Designing a minibinder against a methionine sulfoxide reductase

A site that mixes nonpolar side chains, charged groups and exposed backbone poses an awkward problem: a binder has to cover the greasy parts without stranding polar groups away from water. Here that site lay on peptide-methionine (R)-S-oxide reductase from a Vulcanimicrobiota bacterium, and the binder was a 90-residue helical protein.

Target sequence: MTRVQMLVGAAALLTTASSVKLAHAAERYAVAMSPAAWLRKLGPARYAILREGGTEAPYSSPLDKEFAVGTYLCAGCNQAAFSSTTKYHAGEGWPSFWNVLPGAVRFQKDYQLLGEVRTEVHCSRCGGHLGHRFHDGPQPTGLRYCIDGLALRFIPRHDAGRG

Starting binder: MSREEFEEAMEALRAARRRIRRGIEAEEGKGELNESEEVYYEKLKFKLKVTELLLSMDQEEMDERPEEEYERLVRENREVLERIMRMPWP

Predicted complex (target, then binder):
């Protein structure tokens, strides 16, 4: 990697998260589209999160304070990803879950500045970036899935399972 | 790098700068920020410093020493970067 590629990559990591692009270079997903098609489907705000790996501002999503019974779908492909039964108030300004629905996500290591390594979480069906997993969560799992609300669509129980 | 590659990078950096500035203005438009918001705001400000550093370079500078200048910014901002890296953002 040339000096320029490293510096542009570093700026891209800081100005646009590139982990989603790197993770998807070799992987296949059941739902795949061109970048232009994804942008048309998602709009710029969701695209920046799901396809470019961005992070929404804290407290910016109404889903942070959403605790009604229901299901959280990947906003890219509508695969069910989280249940309201695992949602909790982490107090940091992002939707947080102590577990994920079986098979709904894949993981990759995400190398951060200063040598920190995080576990990136993305949709198993479309590869859309959802957030990161941490080990500072509550019982029973001790896990925290810290998720961008823009990456999710909430379906209340009376609407659960409607396509 | 080619002149075309340099110009494309500069256009991307200017677009990024506009997005970062809008995010900064949004945080500054709030009242008092809580801890998550402060860390997010500091993250945006550091991103802006890196973006402005890169925008200040000409083509020759970009070919010669981009890593040294970036590493200097990281060293000069180490404490704030450690705070940013401790926040469990998505």
């Amino acid at each position: 990697m040339t000096r320029v590629q490293m510096l542009v990559g570093a700026a891209a990591l800081l100005t646009t998260a590139s982990s989603v692009k790197l993770a998807h270079a070799a992987e296949r997903y059941a739902v795949a589209m061109s970048p232009a098609a994804w942008l048309r489907k998602l709009g710029p705000a969701r695209y920046a999160i799901l396809r470019e790996g961005g992070t929404e501002a804290p407290y910016s999503s109404p889903l942070d304070k959403e605790f009604a019974v229901g299901t959280y779908l990947c906003a890219g492909c509508n695969q069910a990803a989280f249940s309201s039964t695992t949602k909790y108030h982490a107090g940091e300004g992002w939707p947080s879950f102590w577990n994920v629905l079986p098979g709904a996500v894949r993981f990759q290591k995400d190398y951060q500045l200063l040598g920190e390594v995080r576990t990136e979480v993305h949709c198993s069906r479309c590869g859309g970036h959802l957030g990161h997993r941490f080990h500072d969560g509550p019982q029973p799992t001790g896990l925290r899935y810290c998720i961008d609300g823009l990456a999710l669509r909430f379906i209340p129980r009376h609407d659960a399972g409607r396509g | 790098m080619s002149r075309e590659e340099f110009e494309e990078a500069m256009e991307a950096l200017r677009a990024a700068r506009r997005r970062i500035r809008r995010g900064i203005e949004a945080e500054e438009g709030k009242g008092e920020l809580n801890e998550s918001e402060e860390v997010y705001y500091e993250k945006l400000k550091f991103k802006l410093k890196v973006t402005e550093l890169l925008l200040s370079m000409d083509q020759e500078e970009m070919d010669e020493r981009p890593e040294e200048e970036y590493e200097r910014l990281v060293r000069e901002n180490r404490e704030v970067l450690e705070r940013i890296m401790r926040m469990p953002w998505p």

All structures and outcomes here were computed predictions of the interface, not measurements. Each variant was built on and compared with the reference, meaning the best design up to that point. Mutations were always in the binder.

The first variant put leucine in place of Tyr40, which lay in helix 2 against the target's loop residues Glu56, Ala57 and Pro58. This was predicted to be strongly deleterious. No reliable binding arrangement emerged, suggesting that leucine could not replace the broad, flat ring on that loop.

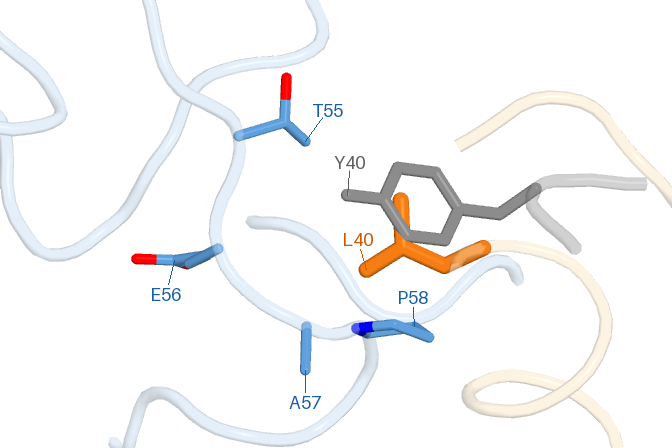
Leucine in place of Tyr40, with the old side chain gray, the new one orange, and target Thr55, Glu56, Ala57 and Pro58 blue. Throughout, dashed lines are the polar contacts of just the one model drawn; a bond that most other predictions lack is treated as absent in the text.

Next came phenylalanine in place of Tyr70, a helix 3 residue that grazed target Leu14 and Leu113. The mutation was expected to help, and this variant became the reference. Phe70 settled against target Ala10 and Leu113, probably because a ring without a hydroxyl better suited these nonpolar neighbors.

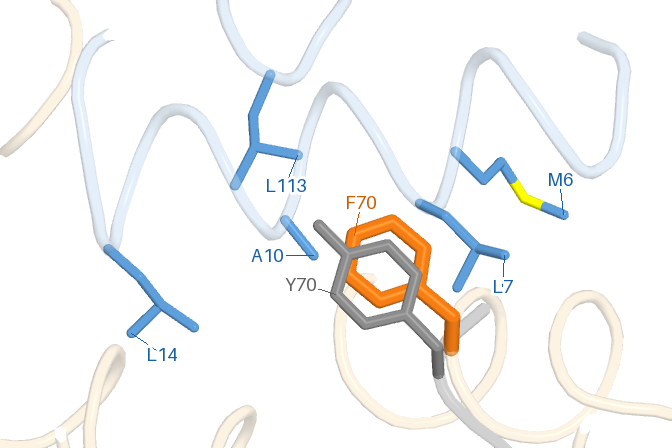
Phenylalanine in place of Tyr70, near target Leu7, Ala10, Leu14 and Leu113.

Glutamate was tried in place of Leu81, also in helix 3, which lightly touched target Leu113 and Leu114. It was expected to hurt badly. The complex could not be modelled with confidence, plausibly because a charge beside these leucines would lose water without gaining a partner.

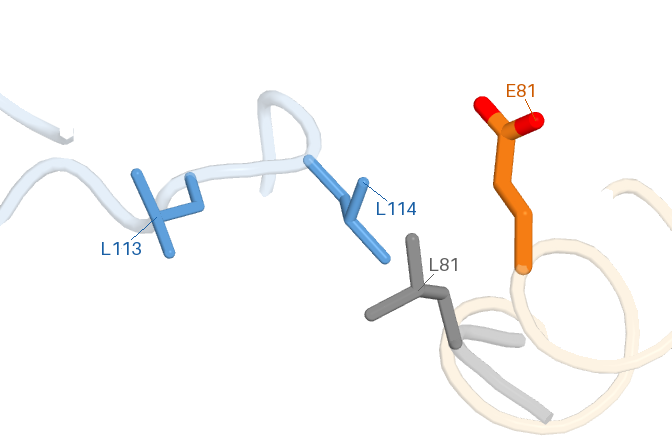
Glutamate in place of Leu81, beside target Leu113 and Leu114.

In helix 2, asparagine went in place of Ser36, which rested on target Pro58 and hydrogen-bonded to the backbone of target Glu92. The predicted effect was deleterious. Asn36 kept the hydrogen bond but lost the packing, and binder Pro66 came away from target Arg3 and Leu7. The smaller serine may have fitted more closely.

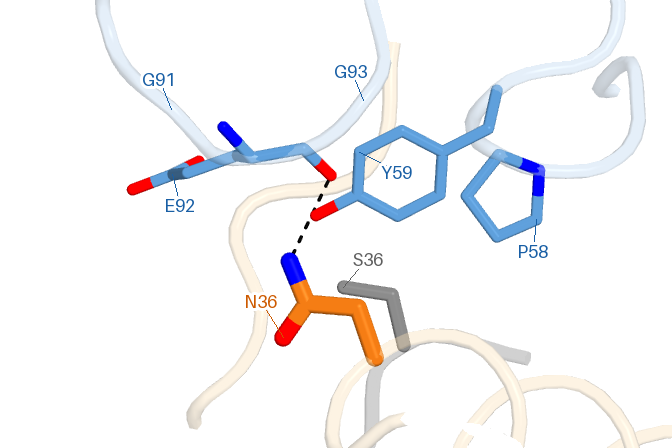
Asparagine in place of Ser36, with target Pro58, Tyr59 and Glu92.

Another variant had arginine in place of Pro90. This C-terminal residue nestled among target Thr55, Trp94, Cys146, Ile147 and Asp148, and its backbone hydrogen-bonded to target Thr55 and His132. The change was predicted to be highly deleterious, leaving no dependable pose. A pocket that suited a compact ring probably could not hold a long, charged chain.

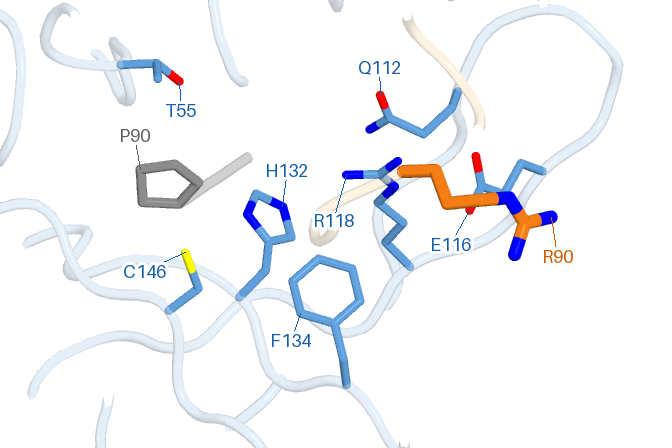
Arginine in place of Pro90, overlaid on the reference pose with target Thr55, Arg118, His132 and Cys146.

Proline in place of Glu71 altered a helix 3 position with no steady target contact. A large deleterious effect was predicted, and the binder's placement became uncertain. Proline lacks the amide hydrogen that a helix needs, so it may have distorted the segment carrying Phe70.

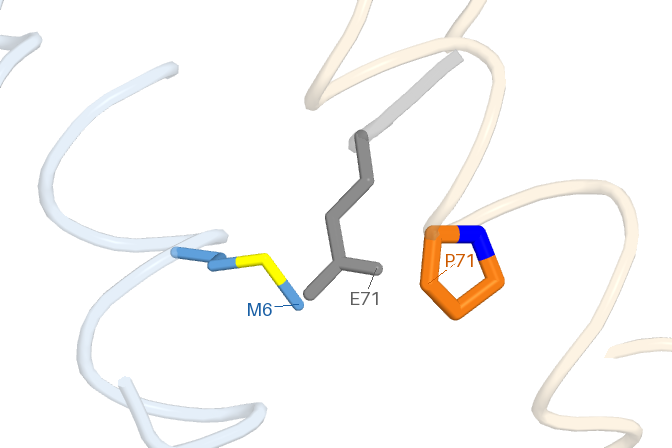
Proline in place of Glu71, overlaid on the reference pose near target Met6.

Serine was then put in place of Lys47, which leaned from helix 2 onto target Leu13 and Leu14. This was predicted to be beneficial and was carried forward with Phe70. Ser47 lay against target Leu14 and Thr15 and hydrogen-bonded to their backbone, perhaps because a short side chain allowed a closer approach. Binder Ile20 also reached target Thr15 and binder Pro88 met target Trp94, although Pro90 lost its bond to target His132.

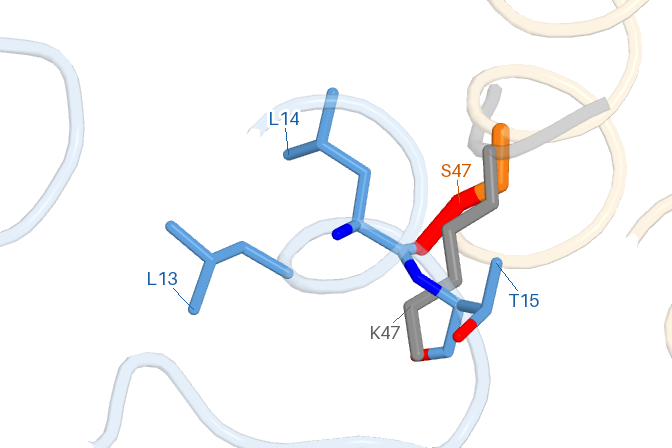
Serine in place of Lys47, beside target Leu13, Leu14 and Thr15.

One variant combined tyrosine in place of Ala9, asparagine in place of Glu37 and lysine in place of Pro90. Ala9 in helix 1 had touched target Val4, Glu37 in helix 2 had touched target Tyr59, and Pro90 had filled its pocket. Together they were expected to hurt severely, and no trustworthy complex resulted. Lysine echoed the earlier arginine, making position 90 a suspect, but the effects could not be separated.

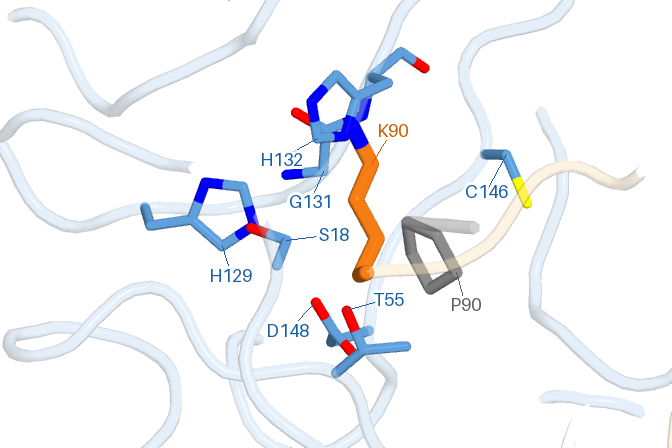
Lysine in place of Pro90, overlaid on the reference pose with target Thr55, His132, Cys146 and Asp148.

Arginine in place of Met10 changed a helix 1 residue with no lasting hold on the target. The prediction was neutral, so the reference stood. Arg10 found no steady partner either, which may explain the tolerance, though Ser47 lost its packing against target Leu14.

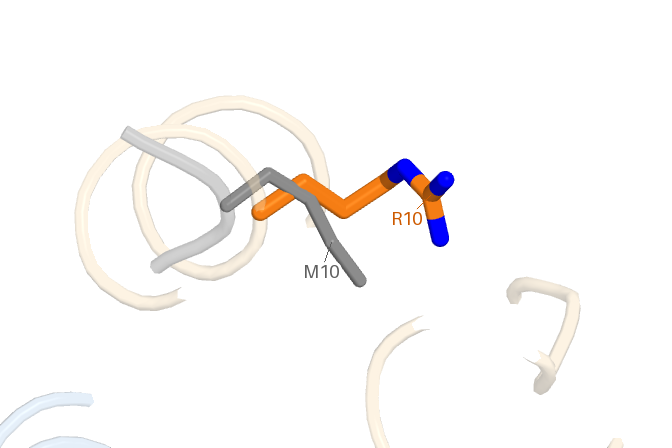
Arginine in place of Met10, with no target residue close enough to draw.

Further along helix 1, leucine went in place of Glu27, which only brushed target Ala57. This was expected to hurt. Leu27 made no steady contact. Binder Tyr40 gained interactions with target Thr55 and Glu56, but Ile20 left target Thr15, Glu37 left target Tyr59, and Ser36 lost its bond to target Glu92. The local contacts did not explain these wider changes.

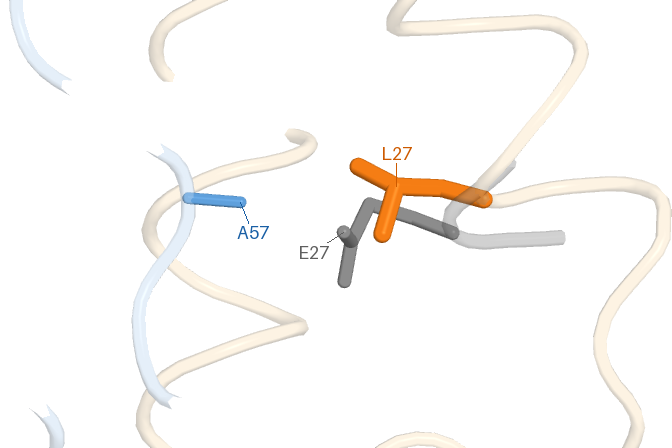
Leucine in place of Glu27, near target Ala57.

In the tail, glutamate was tried in place of Pro88, which sat among target Glu92, Trp94, Phe134 and Arg144. It was predicted to be markedly deleterious. Glu88 still touched Phe134 and formed a salt bridge with Arg144, but it also approached the negative target Asp136. The binder shifted, and Ser47 lost its hold on target Leu14. Repulsion and lost ring packing probably outweighed the new ion pair.

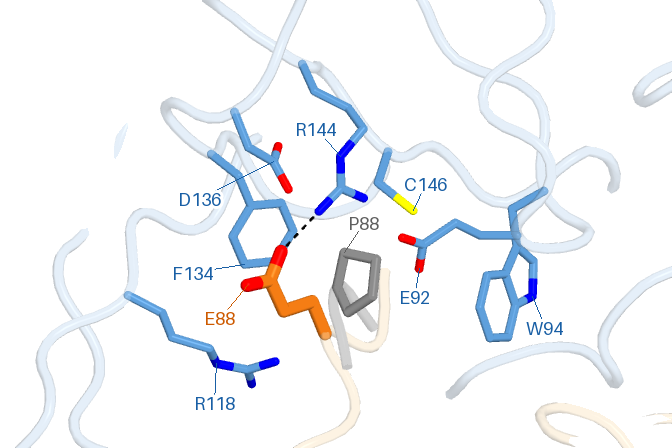
Glutamate in place of Pro88, among target Glu92, Trp94, Phe134, Asp136 and Arg144.

Isoleucine in place of Tyr40, aspartate in place of Glu67 and glutamine in place of Phe70 came together. Tyr40 had covered target Ala57 and Pro58, Glu67 in helix 3 had formed a salt bridge with target Arg3, and Phe70 had contacted target Leu113. The combination was expected to hurt greatly and gave no convincing pose. Losing either ring or shortening the acid could have been responsible.

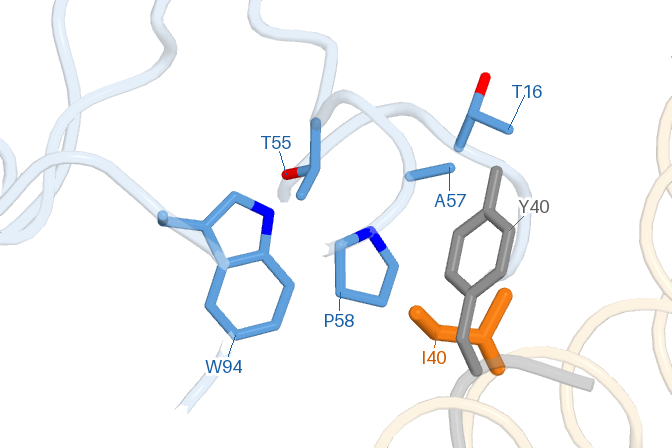
Isoleucine in place of Tyr40, overlaid on the reference pose with target Thr55, Ala57 and Pro58.

Another combination had alanine in place of Glu11, alanine in place of Pro66 and lysine in place of Arg86. Glu11 in helix 1 had no steady target partner, while in helix 3 Pro66 rested on target Leu7 and Arg86 skimmed target Arg118. The set was predicted to be beneficial and became the reference. Ala11 stayed clear of the target, Ala66 only grazed Leu7, and Lys86 still skimmed Arg118. New packing appeared elsewhere, between binder Ala16, Glu67 and Phe70 and target Ala12, Arg3 and Leu7, respectively. Ile20 left target Thr15, and Ser47 lost its hydrogen bond to target Leu14. The helices may have settled differently, but no single mutation could be credited.

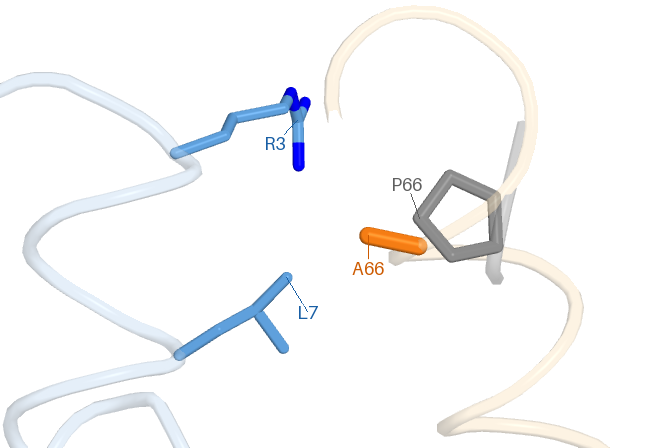
Alanine in place of Pro66, beside target Arg3 and Leu7.

Phenylalanine was put in place of Lys43, a helix 2 residue that lay along target Leu14 and Thr15 and hydrogen-bonded to the Leu14 backbone. The predicted effect was strongly deleterious. Phe43 held no steady contact, and Trp89 lost its backbone bond to target His132. Lysine apparently supplied both a flexible nonpolar stem and a hydrogen-bond donor, which a rigid ring could not match.

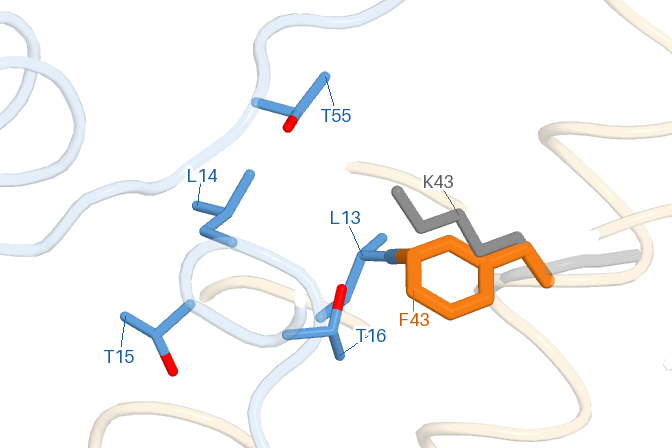
Phenylalanine in place of Lys43, near target Leu13, Leu14, Thr15 and Thr55.

Methionine in place of Tyr40 revisited the contact with target Ala57 and Pro58. It was expected to hurt considerably, with no reliable pose found. As with leucine, a nonpolar chain seemed a poor substitute for the tyrosine ring.

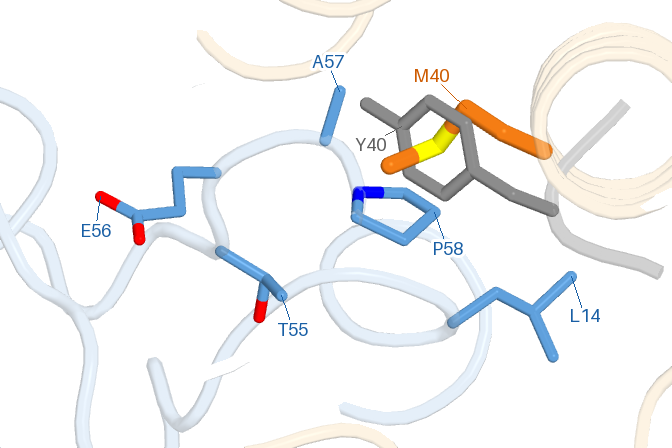
Methionine in place of Tyr40, with target Thr55, Glu56, Ala57 and Pro58.

The best design overall carried Ala11, Ser47, Ala66, Phe70 and Lys86. It was predicted to be far better than the start, with a confidently modelled interface.

Final binder: MSREEFEEAMAALRAARRRIRRGIEAEEGKGELNESEEVYYEKLKFSLKVTELLLSMDQEEMDERAEEEFERLVRENREVLERIMKMPWP

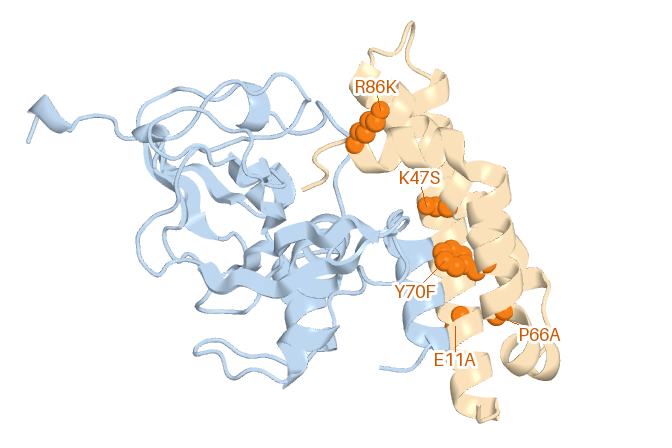
The final complex, with the target pale blue, the binder pale orange and side chains that differ from the start as orange spheres.

The predictions favored a binder whose tail fitted around target Trp94, with compact prolines at 88 and 90 and backbone hydrogen bonds to target Thr55, Arg118 and His132. On helix 3 they favored nonpolar Phe70 and Leu81 against target Leu113, with Glu67 retained opposite target Arg3, though it was never changed alone. On helix 2 they preferred tyrosine at 40 over target Ala57 and Pro58, small serines at 36 and 47, and lysine at 43 reaching the backbone of target Leu14. They disfavored charges at 81, 88 and 90, nonaromatic replacements at 40, phenylalanine at 43, leucine at 27, and proline at 71 within helix 3.